Side-chain replacements in a minibinder against an Adlercreutzia nucleotidyltransferase domain-containing protein

The target was a nucleotidyltransferase domain-containing protein from Adlercreutzia, possibly just one domain of it, and the starting design was a helical minibinder of 68 residues. The structures were computed rather than measured, so read every effect on binding as a prediction drawn from those models.

Target sequence: MGNCFLAPRWPLGPSGRSRVTLAVSIWSARGGVVENSAIRTPAHPVGISDGLIEELASAIAGRVPGVRELILFGSRADGTYSSDSDLDLFVLVDGYERDRLHTTMACAAAAAAPARRRGLKRDVIAASVGDYRQRRAMAGSVEQEVYLKGVTIYAA

Starting design: MSEEERRKAYREMKKLAGEVFDRADEEDADPDEVIEKLEKLYYDFVKKYPDKENKEFFEDVFLDILRR

Predicted structure:
Amino acid sequence: MGNCFLAPRWPLGPSGRSRVTLAVSIWSARGGVVENSAIRTPAHPVGISDGLIEELASAIAGRVPGVRELILFGSRADGTYSSDSDLDLFVLVDGYERDRLHTTMACAAAAAAPARRRGLKRDVIAASVGDYRQRRAMAGSVEQEVYLKGVTIYAA
Amino acid sequence: MSEEERRKAYREMKKLAGEVFDRADEEDADPDEVIEKLEKLYYDFVKKYPDKENKEFFEDVFLDILRR
Repeated sequence: MGNCFLAPRWPLGPSGRSRVTLAVSIWSARGGVVENSAIRTPAHPVGISDGLIEELASAIAGRVPGVRELILFGSRADGTYSSDSDLDLFVLVDGYERDRLHTTMACAAAAAAPARRRGLKRDVIAASVGDYRQRRAMAGSVEQEVYLKGVTIYAA
Repeated sequence: MSEEERRKAYREMKKLAGEVFDRADEEDADPDEVIEKLEKLYYDFVKKYPDKENKEFFEDVFLDILRR
């Protein structure tokens, strides 16, 4: 019951993610309808549908407490993907309920059916805000790749 | 653990985790059942080598296995 804290709306660093540009585009297209979804439409093609993005967000946030963001990384984030490319997904959480491994297992399990229904192999890893902040400075880390090139598809 | 022991542990963990996933595919297992088996596997290794440095090693190995 201690997970009442809402995640900050902004990205955790100056990663260059296109969240603001995308939000402006969404508002223009809607003619004033207020978006109540936390879904973020990518500013460039990433090779997965809005339907899959919504399914991933619902499944993961429904199983895992404290999800702040879902962030694509790898080839889909940098635009070099093919139809056979993995779904490389980073899950940013407030904190681990038990530890990073258990949280990652839960996220991977939640993503499995949505990914399988689309013929995608999943590559899922989770990190707490604290671990993300520490590890994004480490050369070669997945956190650094996410920080520099990640594409946010969900933000609580 | 020595580097040789770490390499043997990595190969064994990867083999056993692969068998969990293979059986899950054959049985169309519930994701919660798969998680439970993977968690037991992880903790069995941690119990053998309880030092903090070994726990961190096993965590990193398991995260690597889950990605691939």

The binder laid its second and third helices against a target helix running through Leu101, Thr104, Met105, Ala106 and Ala109. Binder Pro31, Ile35, Leu38, Tyr42, Phe62, Leu63 and Leu66 covered this largely nonpolar stretch. Around it, binder Asp32 formed a salt bridge with target Arg63, Glu39 with target Arg98, and Arg67 with target Asp123. Each variant was built from the best design up to that point, called the working design, and compared with it.

1. After Arg67Lys, the predicted affinity for the target was lower. Near the end of the binder's third helix, Arg67 had rested against target Phe73, Asp123 and Ile125 while pairing with the Asp123 carboxylate. The lysine variant could not be placed reliably, so its contacts were unknown. Positive charge alone was apparently not enough, perhaps because lysine lacks a flat end group to lay against this surface. Arginine stayed.

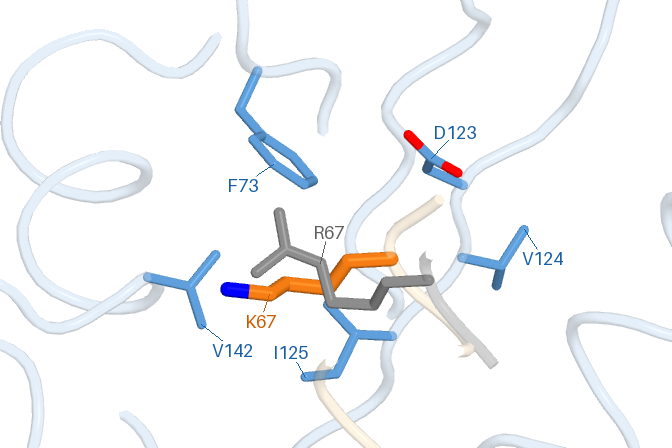
Arg67Lys beside target Phe73, Asp123 and Ile125, with the old side chain in gray, the new one in orange and target residues in blue. The close-ups each come from a single predicted structure, whose polar contacts are dashed; the discussion ignores those that don't recur across predictions.

2. In the Leu38Phe variant, the modeled interaction with the target was roughly preserved. Leu38, in the second helix, had leaned on target Met105, a flexible, nonpolar partner that can suit either an aliphatic or an aromatic neighbor. However, the variant's position on the target was uncertain, so the tie was weak evidence that a ring fitted. Leucine was retained.

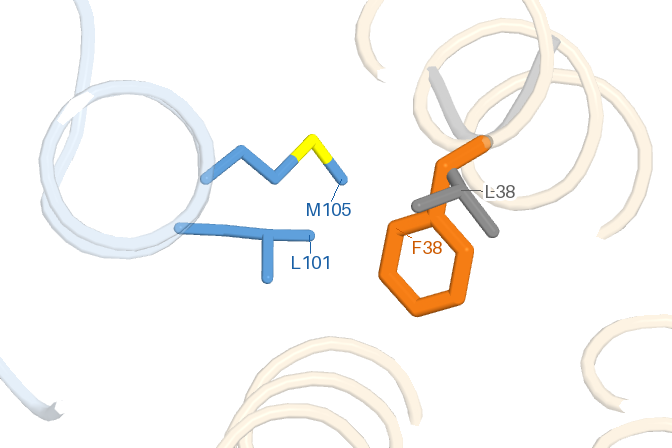
Leu38Phe near target Leu101 and Met105, with the variant overlaid on the earlier design's pose.

3. The Glu39Ala+Arg67Glu variant was expected to bind more weakly than the working design. Alanine removed the charge that had paired with target Arg98, and glutamate put an acid where the binder had faced target Asp123. Either could have hurt, but they came together and no dependable binding arrangement emerged, so the blame could not be divided. Both were dropped.

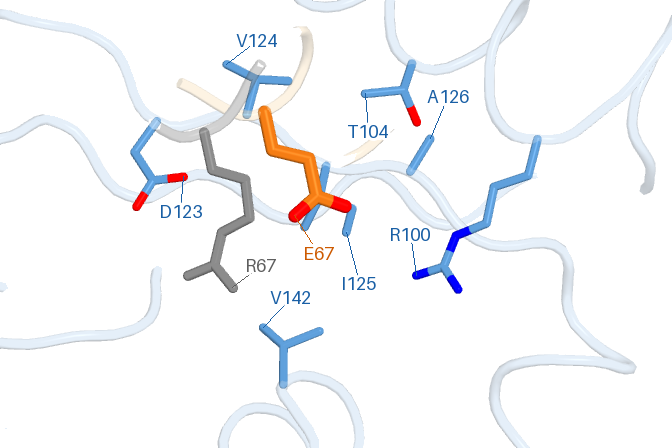
Arg67Glu near target Arg100, Asp123 and Ile125, with the variant overlaid on the earlier design's pose.

4. The Glu39Asn+Tyr42Glu variant was set against the working design, and its predicted binding was about equal. Asn39 gave up the salt bridge to target Arg98 and only grazed His102 and Met105. Next along that face of the second helix, Tyr42 had covered target Leu101, whereas Glu42 lay against His102 and hydrogen-bonded to it. The new polar contact may have offset the losses. Neither replacement was kept.

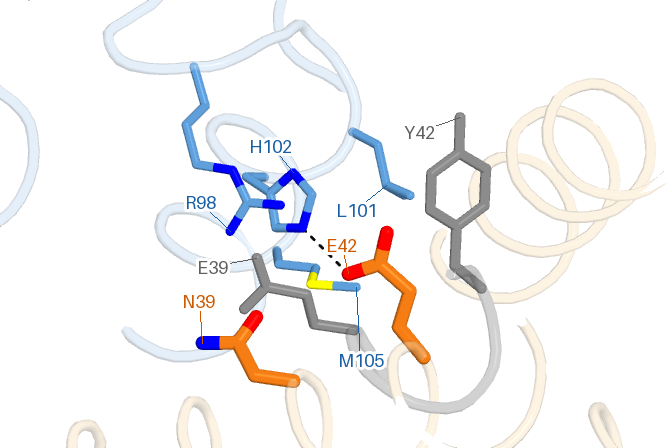
Glu39Asn+Tyr42Glu with target Arg98, Leu101, His102 and Met105.

5. After Glu59Leu, the computed affinity dropped. Glu59, in the binder's third helix, had sat close to target Asp99, and removing an acid from beside another acid would ordinarily relieve repulsion. The leucine variant had no trustworthy placement, though, and the contacts did not explain the loss. Glutamate remained.

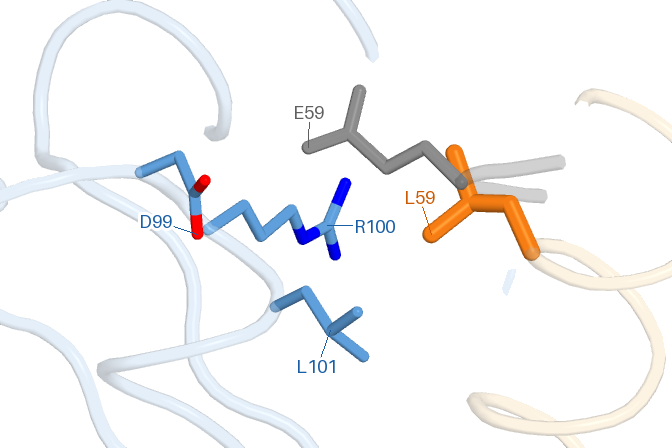
Glu59Leu near target Asp99, Arg100 and Leu101.

6. In the Arg68Ser variant, the predicted interaction was greatly strengthened. Arg68, the binder's last residue, had made no consistent contact with the target, and serine merely brushed target Lys121. The gains appeared elsewhere: binder Asp32 picked up a salt bridge to target Arg30, and Tyr42 reached target Met105. Removing a long, positive side chain near target Lys121 and Arg122 may have let the whole binder settle better. This variant became the working design.

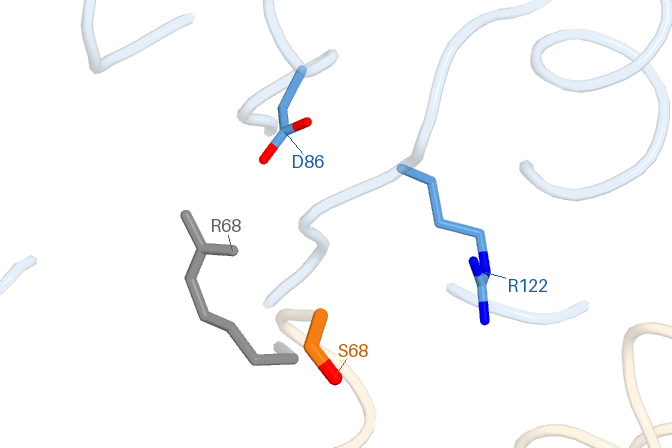
Arg68Ser with target Asp86 and Arg122.

7. The Leu66Tyr variant was predicted to bind far more weakly than the working design. Leu66, in the third helix, had been seated against target Thr104 and Met105 in the middle of the interface. With tyrosine, the model found no convincing way to seat the binder. A longer, rigid side chain ending in a hydroxyl was probably too much for this close-fitting spot, and leucine stayed.

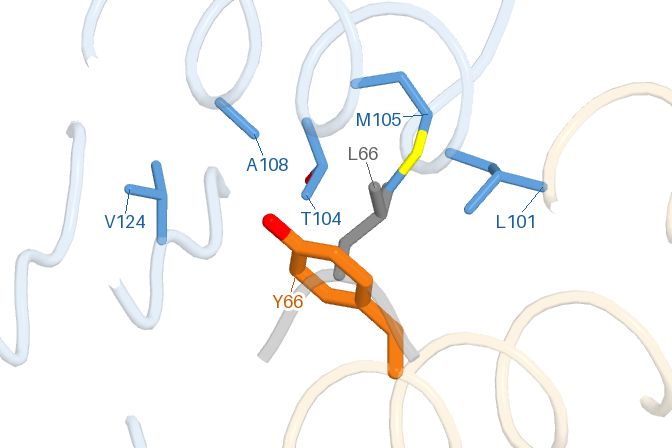
Leu66Tyr among target Thr104, Met105, Ala108 and Val124.

8. Compared with the working design, the Glu39Asp variant had superior predicted binding. Glu39 had paired with target Arg98 and also touched His102. Aspartate, one methylene shorter, kept the salt bridge without the His102 contact, and binder Asp32 lost its link to target Arg30. The contacts therefore did not account for the gain, although a shorter acid might pay less in flexibility to hold the same pairing. Asp39 was carried forward.

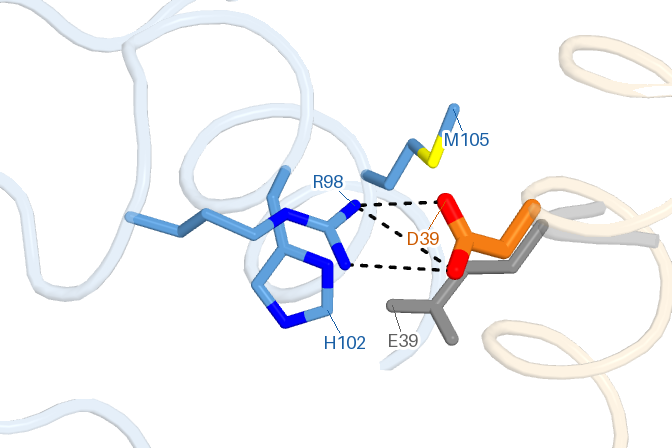
Glu39Asp with target Arg98, His102 and Met105.

9. After Asp32Gly+Phe62Tyr, the modeled affinity was much lower. Asp32, early in the second helix, had paired with target Arg63, and Phe62, in the third, had rested on target Leu101 and Met105. Glycine removed the charge and tends to loosen a helix, while tyrosine brought a hydroxyl to a greasy patch. The variant's binding mode was unresolved, and either replacement or both could have been responsible. Neither was adopted.

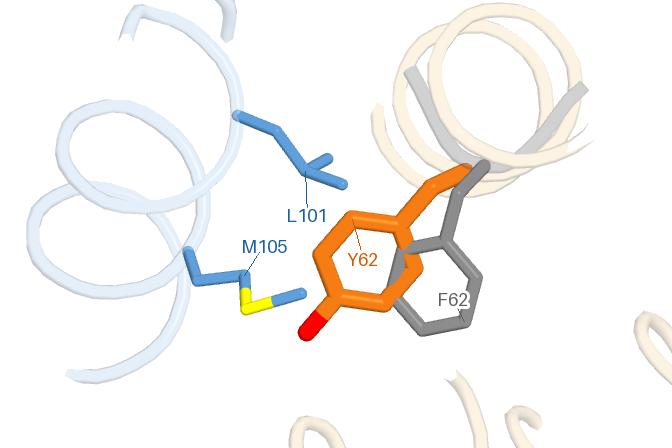
Phe62Tyr beside target Leu101 and Met105, with the variant overlaid on the earlier design's pose.

10. In the Glu26Arg variant, the computed interaction was essentially unchanged. Position 26, in the binder's first helix, had no lasting contact with the target as either glutamate or arginine. That probably explained why even a charge reversal mattered so little. The working design kept Glu26.

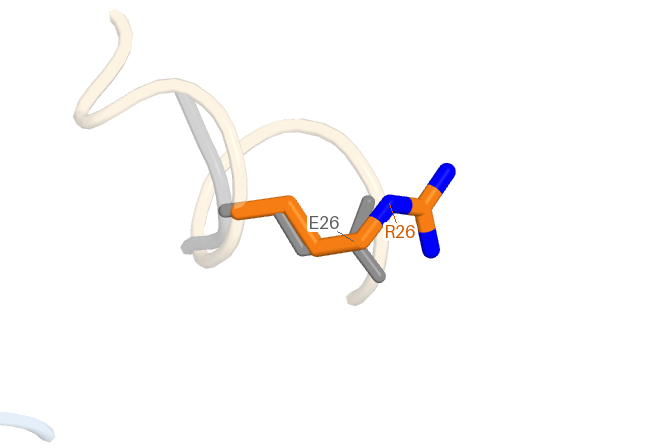
Glu26Arg, with no target residue close enough to be drawn.

11. The Asp28Leu variant was expected to show much weaker binding than the working design. Asp28, in the loop between the binder's first two helices, had no stable target contact at this stage, and leucine only skimmed target Arg116. Far from the replacement, binder Arg67 stopped nestling against target Asp123, hinting at a shift of the whole binder. Aspartate often stabilizes turns and would complement a nearby arginine, so leucine may have cost both loop shape and electrostatic attraction. Asp28 stayed.

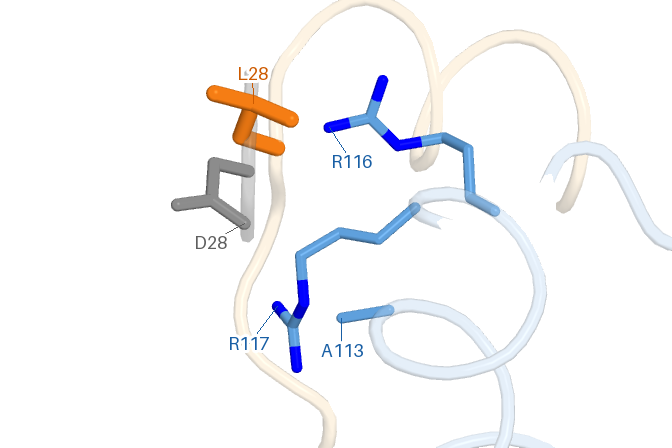
Asp28Leu near target Ala113, Arg116 and Arg117.

12. When the Ile35Val variant was set against the working design, its predicted binding was far superior. Ile35, in the second helix, had touched target Ala106 and Ala109. Valine kept Ala106, let go of Ala109 and met His102 and Met105 instead. It is branched and nonpolar like isoleucine but one carbon smaller, which plausibly let the two helices fit together more snugly. Val35 entered the working design.

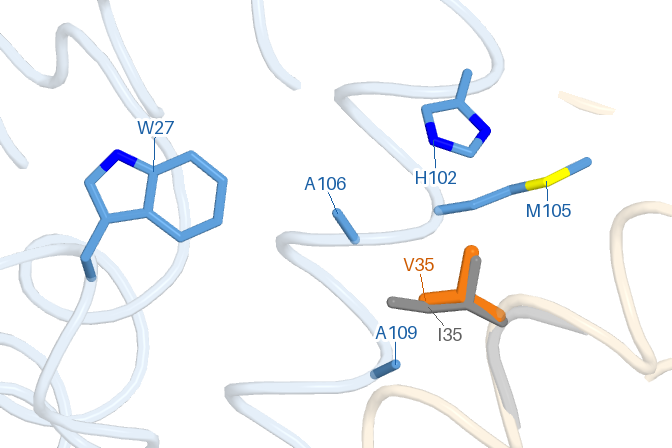
Ile35Val with target His102, Met105, Ala106 and Ala109.

13. After Tyr43Gln+Phe62Met, the predicted affinity was higher. Tyr43, in the second helix, had not engaged the target consistently, and glutamine made only glancing contact with target Arg98. Met62 covered target Leu101 and Met105 just as phenylalanine had, while binder Tyr42 lost contact with Met105. A flexible, nonpolar chain may have followed that surface better than a ring, but neither replacement was tested alone. Both were carried forward.

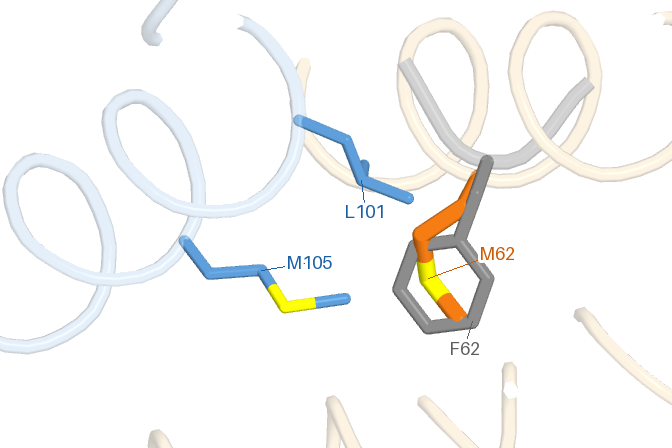
Phe62Met against target Leu101 and Met105.

14. In the Asp30Thr+Asp39Glu variant, the modeled interaction held about level. Binder Asp30, in the loop before the second helix, had by now formed a salt bridge with target Arg63, which threonine did not replace. Glu39 lay against target Met105 instead of pairing with Arg98, and binder Val35 lost touch with His102. The contacts did not make clear why these losses cost so little, but neither salt bridge appeared indispensable. Both aspartates were retained.

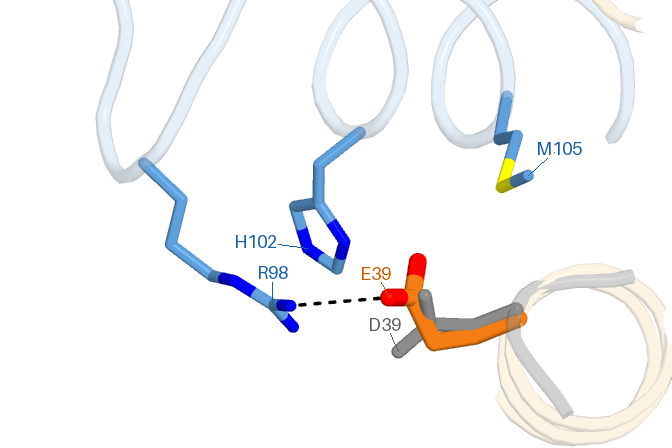
Asp39Glu with target Arg98, His102 and Met105.

15. The Arg67His variant was predicted to bind on par with the working design. Histidine gave up arginine's contacts with target Phe73 and Asp123, including the salt bridge, and sat against Val124 and Ile125 on the target's strand. Binder Asp39 gained contact and a hydrogen bond with target His102, Ser68 made a backbone hydrogen bond to target Lys121, and Val35 slipped off His102. These gains may have compensated. Histidine also shares a flat group with arginine, which lysine lacks, although lysine had been tested in an earlier design. Arg67 stayed.

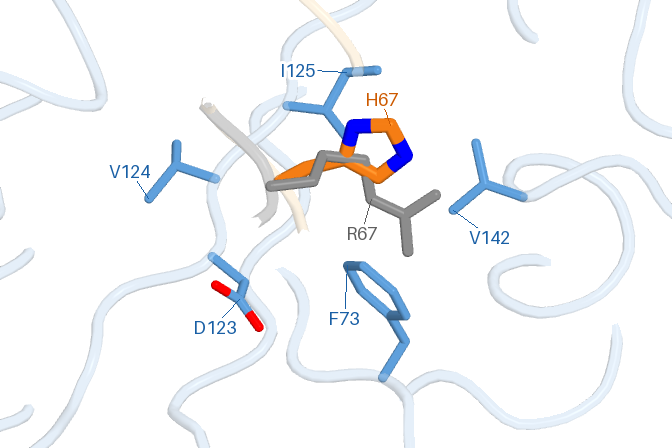
Arg67His with target Phe73, Asp123, Val124 and Ile125.

16. Measured against the working design in the models, the Asp30Lys+Ser68Ile variant had inferior predicted binding. Lys30 lost the salt bridge to target Arg63 and put a positive charge in its vicinity. Ile68, like serine in the working design, made only marginal contact with target Arg122. Binder Asp39 gained a hydrogen bond to target His102, while Val35 lost contact with that residue. Since the variant containing Thr30 had tolerated losing the same bridge, charge repulsion or a bulkier terminus seemed likelier causes, though they could not be separated. Both replacements were discarded.

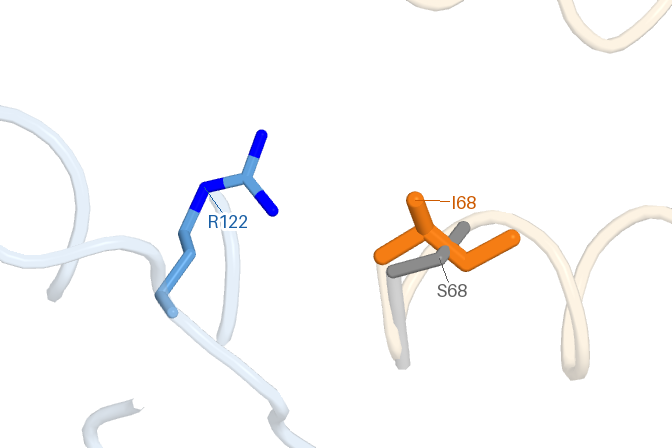
Ser68Ile beside target Arg122.

The best design overall came from variant 13 and carried Ile35Val+Glu39Asp+Tyr43Gln+Phe62Met+Arg68Ser. Its predicted binding was far better than that of the starting design, and its interface was modeled with confidence.

Final design: MSEEERRKAYREMKKLAGEVFDRADEEDADPDEVVEKLDKLYQDFVKKYPDKENKEFFEDVMLDILRS

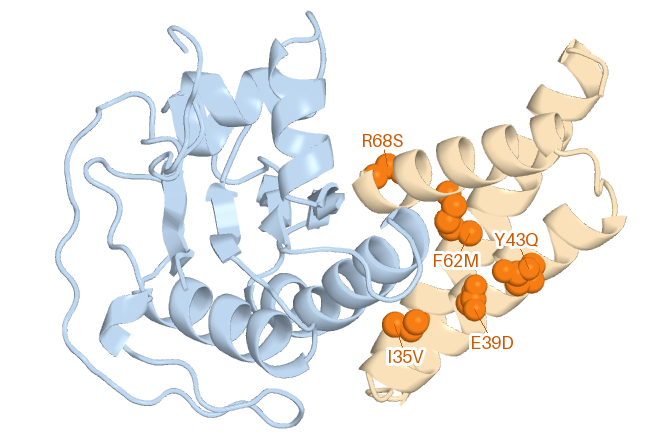
The whole final complex, with the target in pale blue, the binder in pale orange and side chains that differ from the start as orange spheres.

The predictions favored a nonpolar center of modestly sized side chains along the target helix. Binder Pro31 and Val34 met target Ala109, Val35 fitted against His102, Met105 and Ala106, and Leu38, Met62, Leu63 and Leu66 covered the patch formed by Leu101, Thr104 and Met105. Binder Tyr42 bordered this patch, and Phe21 reached target Ala112 and Arg122. Leu66 also made a backbone hydrogen bond with target Val124. Size mattered most clearly at 35, where valine beat isoleucine, and at 66, where tyrosine fared badly. Methionine at 62 was supported only together with Gln43.

Around that center, the models favored acids facing the target's arginines: binder Asp25 and Asp28 toward Arg116, Asp30 and Asp32 toward Arg63, and Asp39 toward Arg98, though some of these bridges could be traded away. Position 67 suited arginine or histidine against the target strand, and position 68 did best with a small, neutral serine. The predictions argued against leucine in place of Asp28 or Glu59, tyrosine at 66, lysine at 67 and arginine at 68. Glycine at 32, tyrosine at 62, lysine at 30, isoleucine at 68, alanine at 39 and glutamate at 67 were also suspect, but each appeared only in a paired replacement.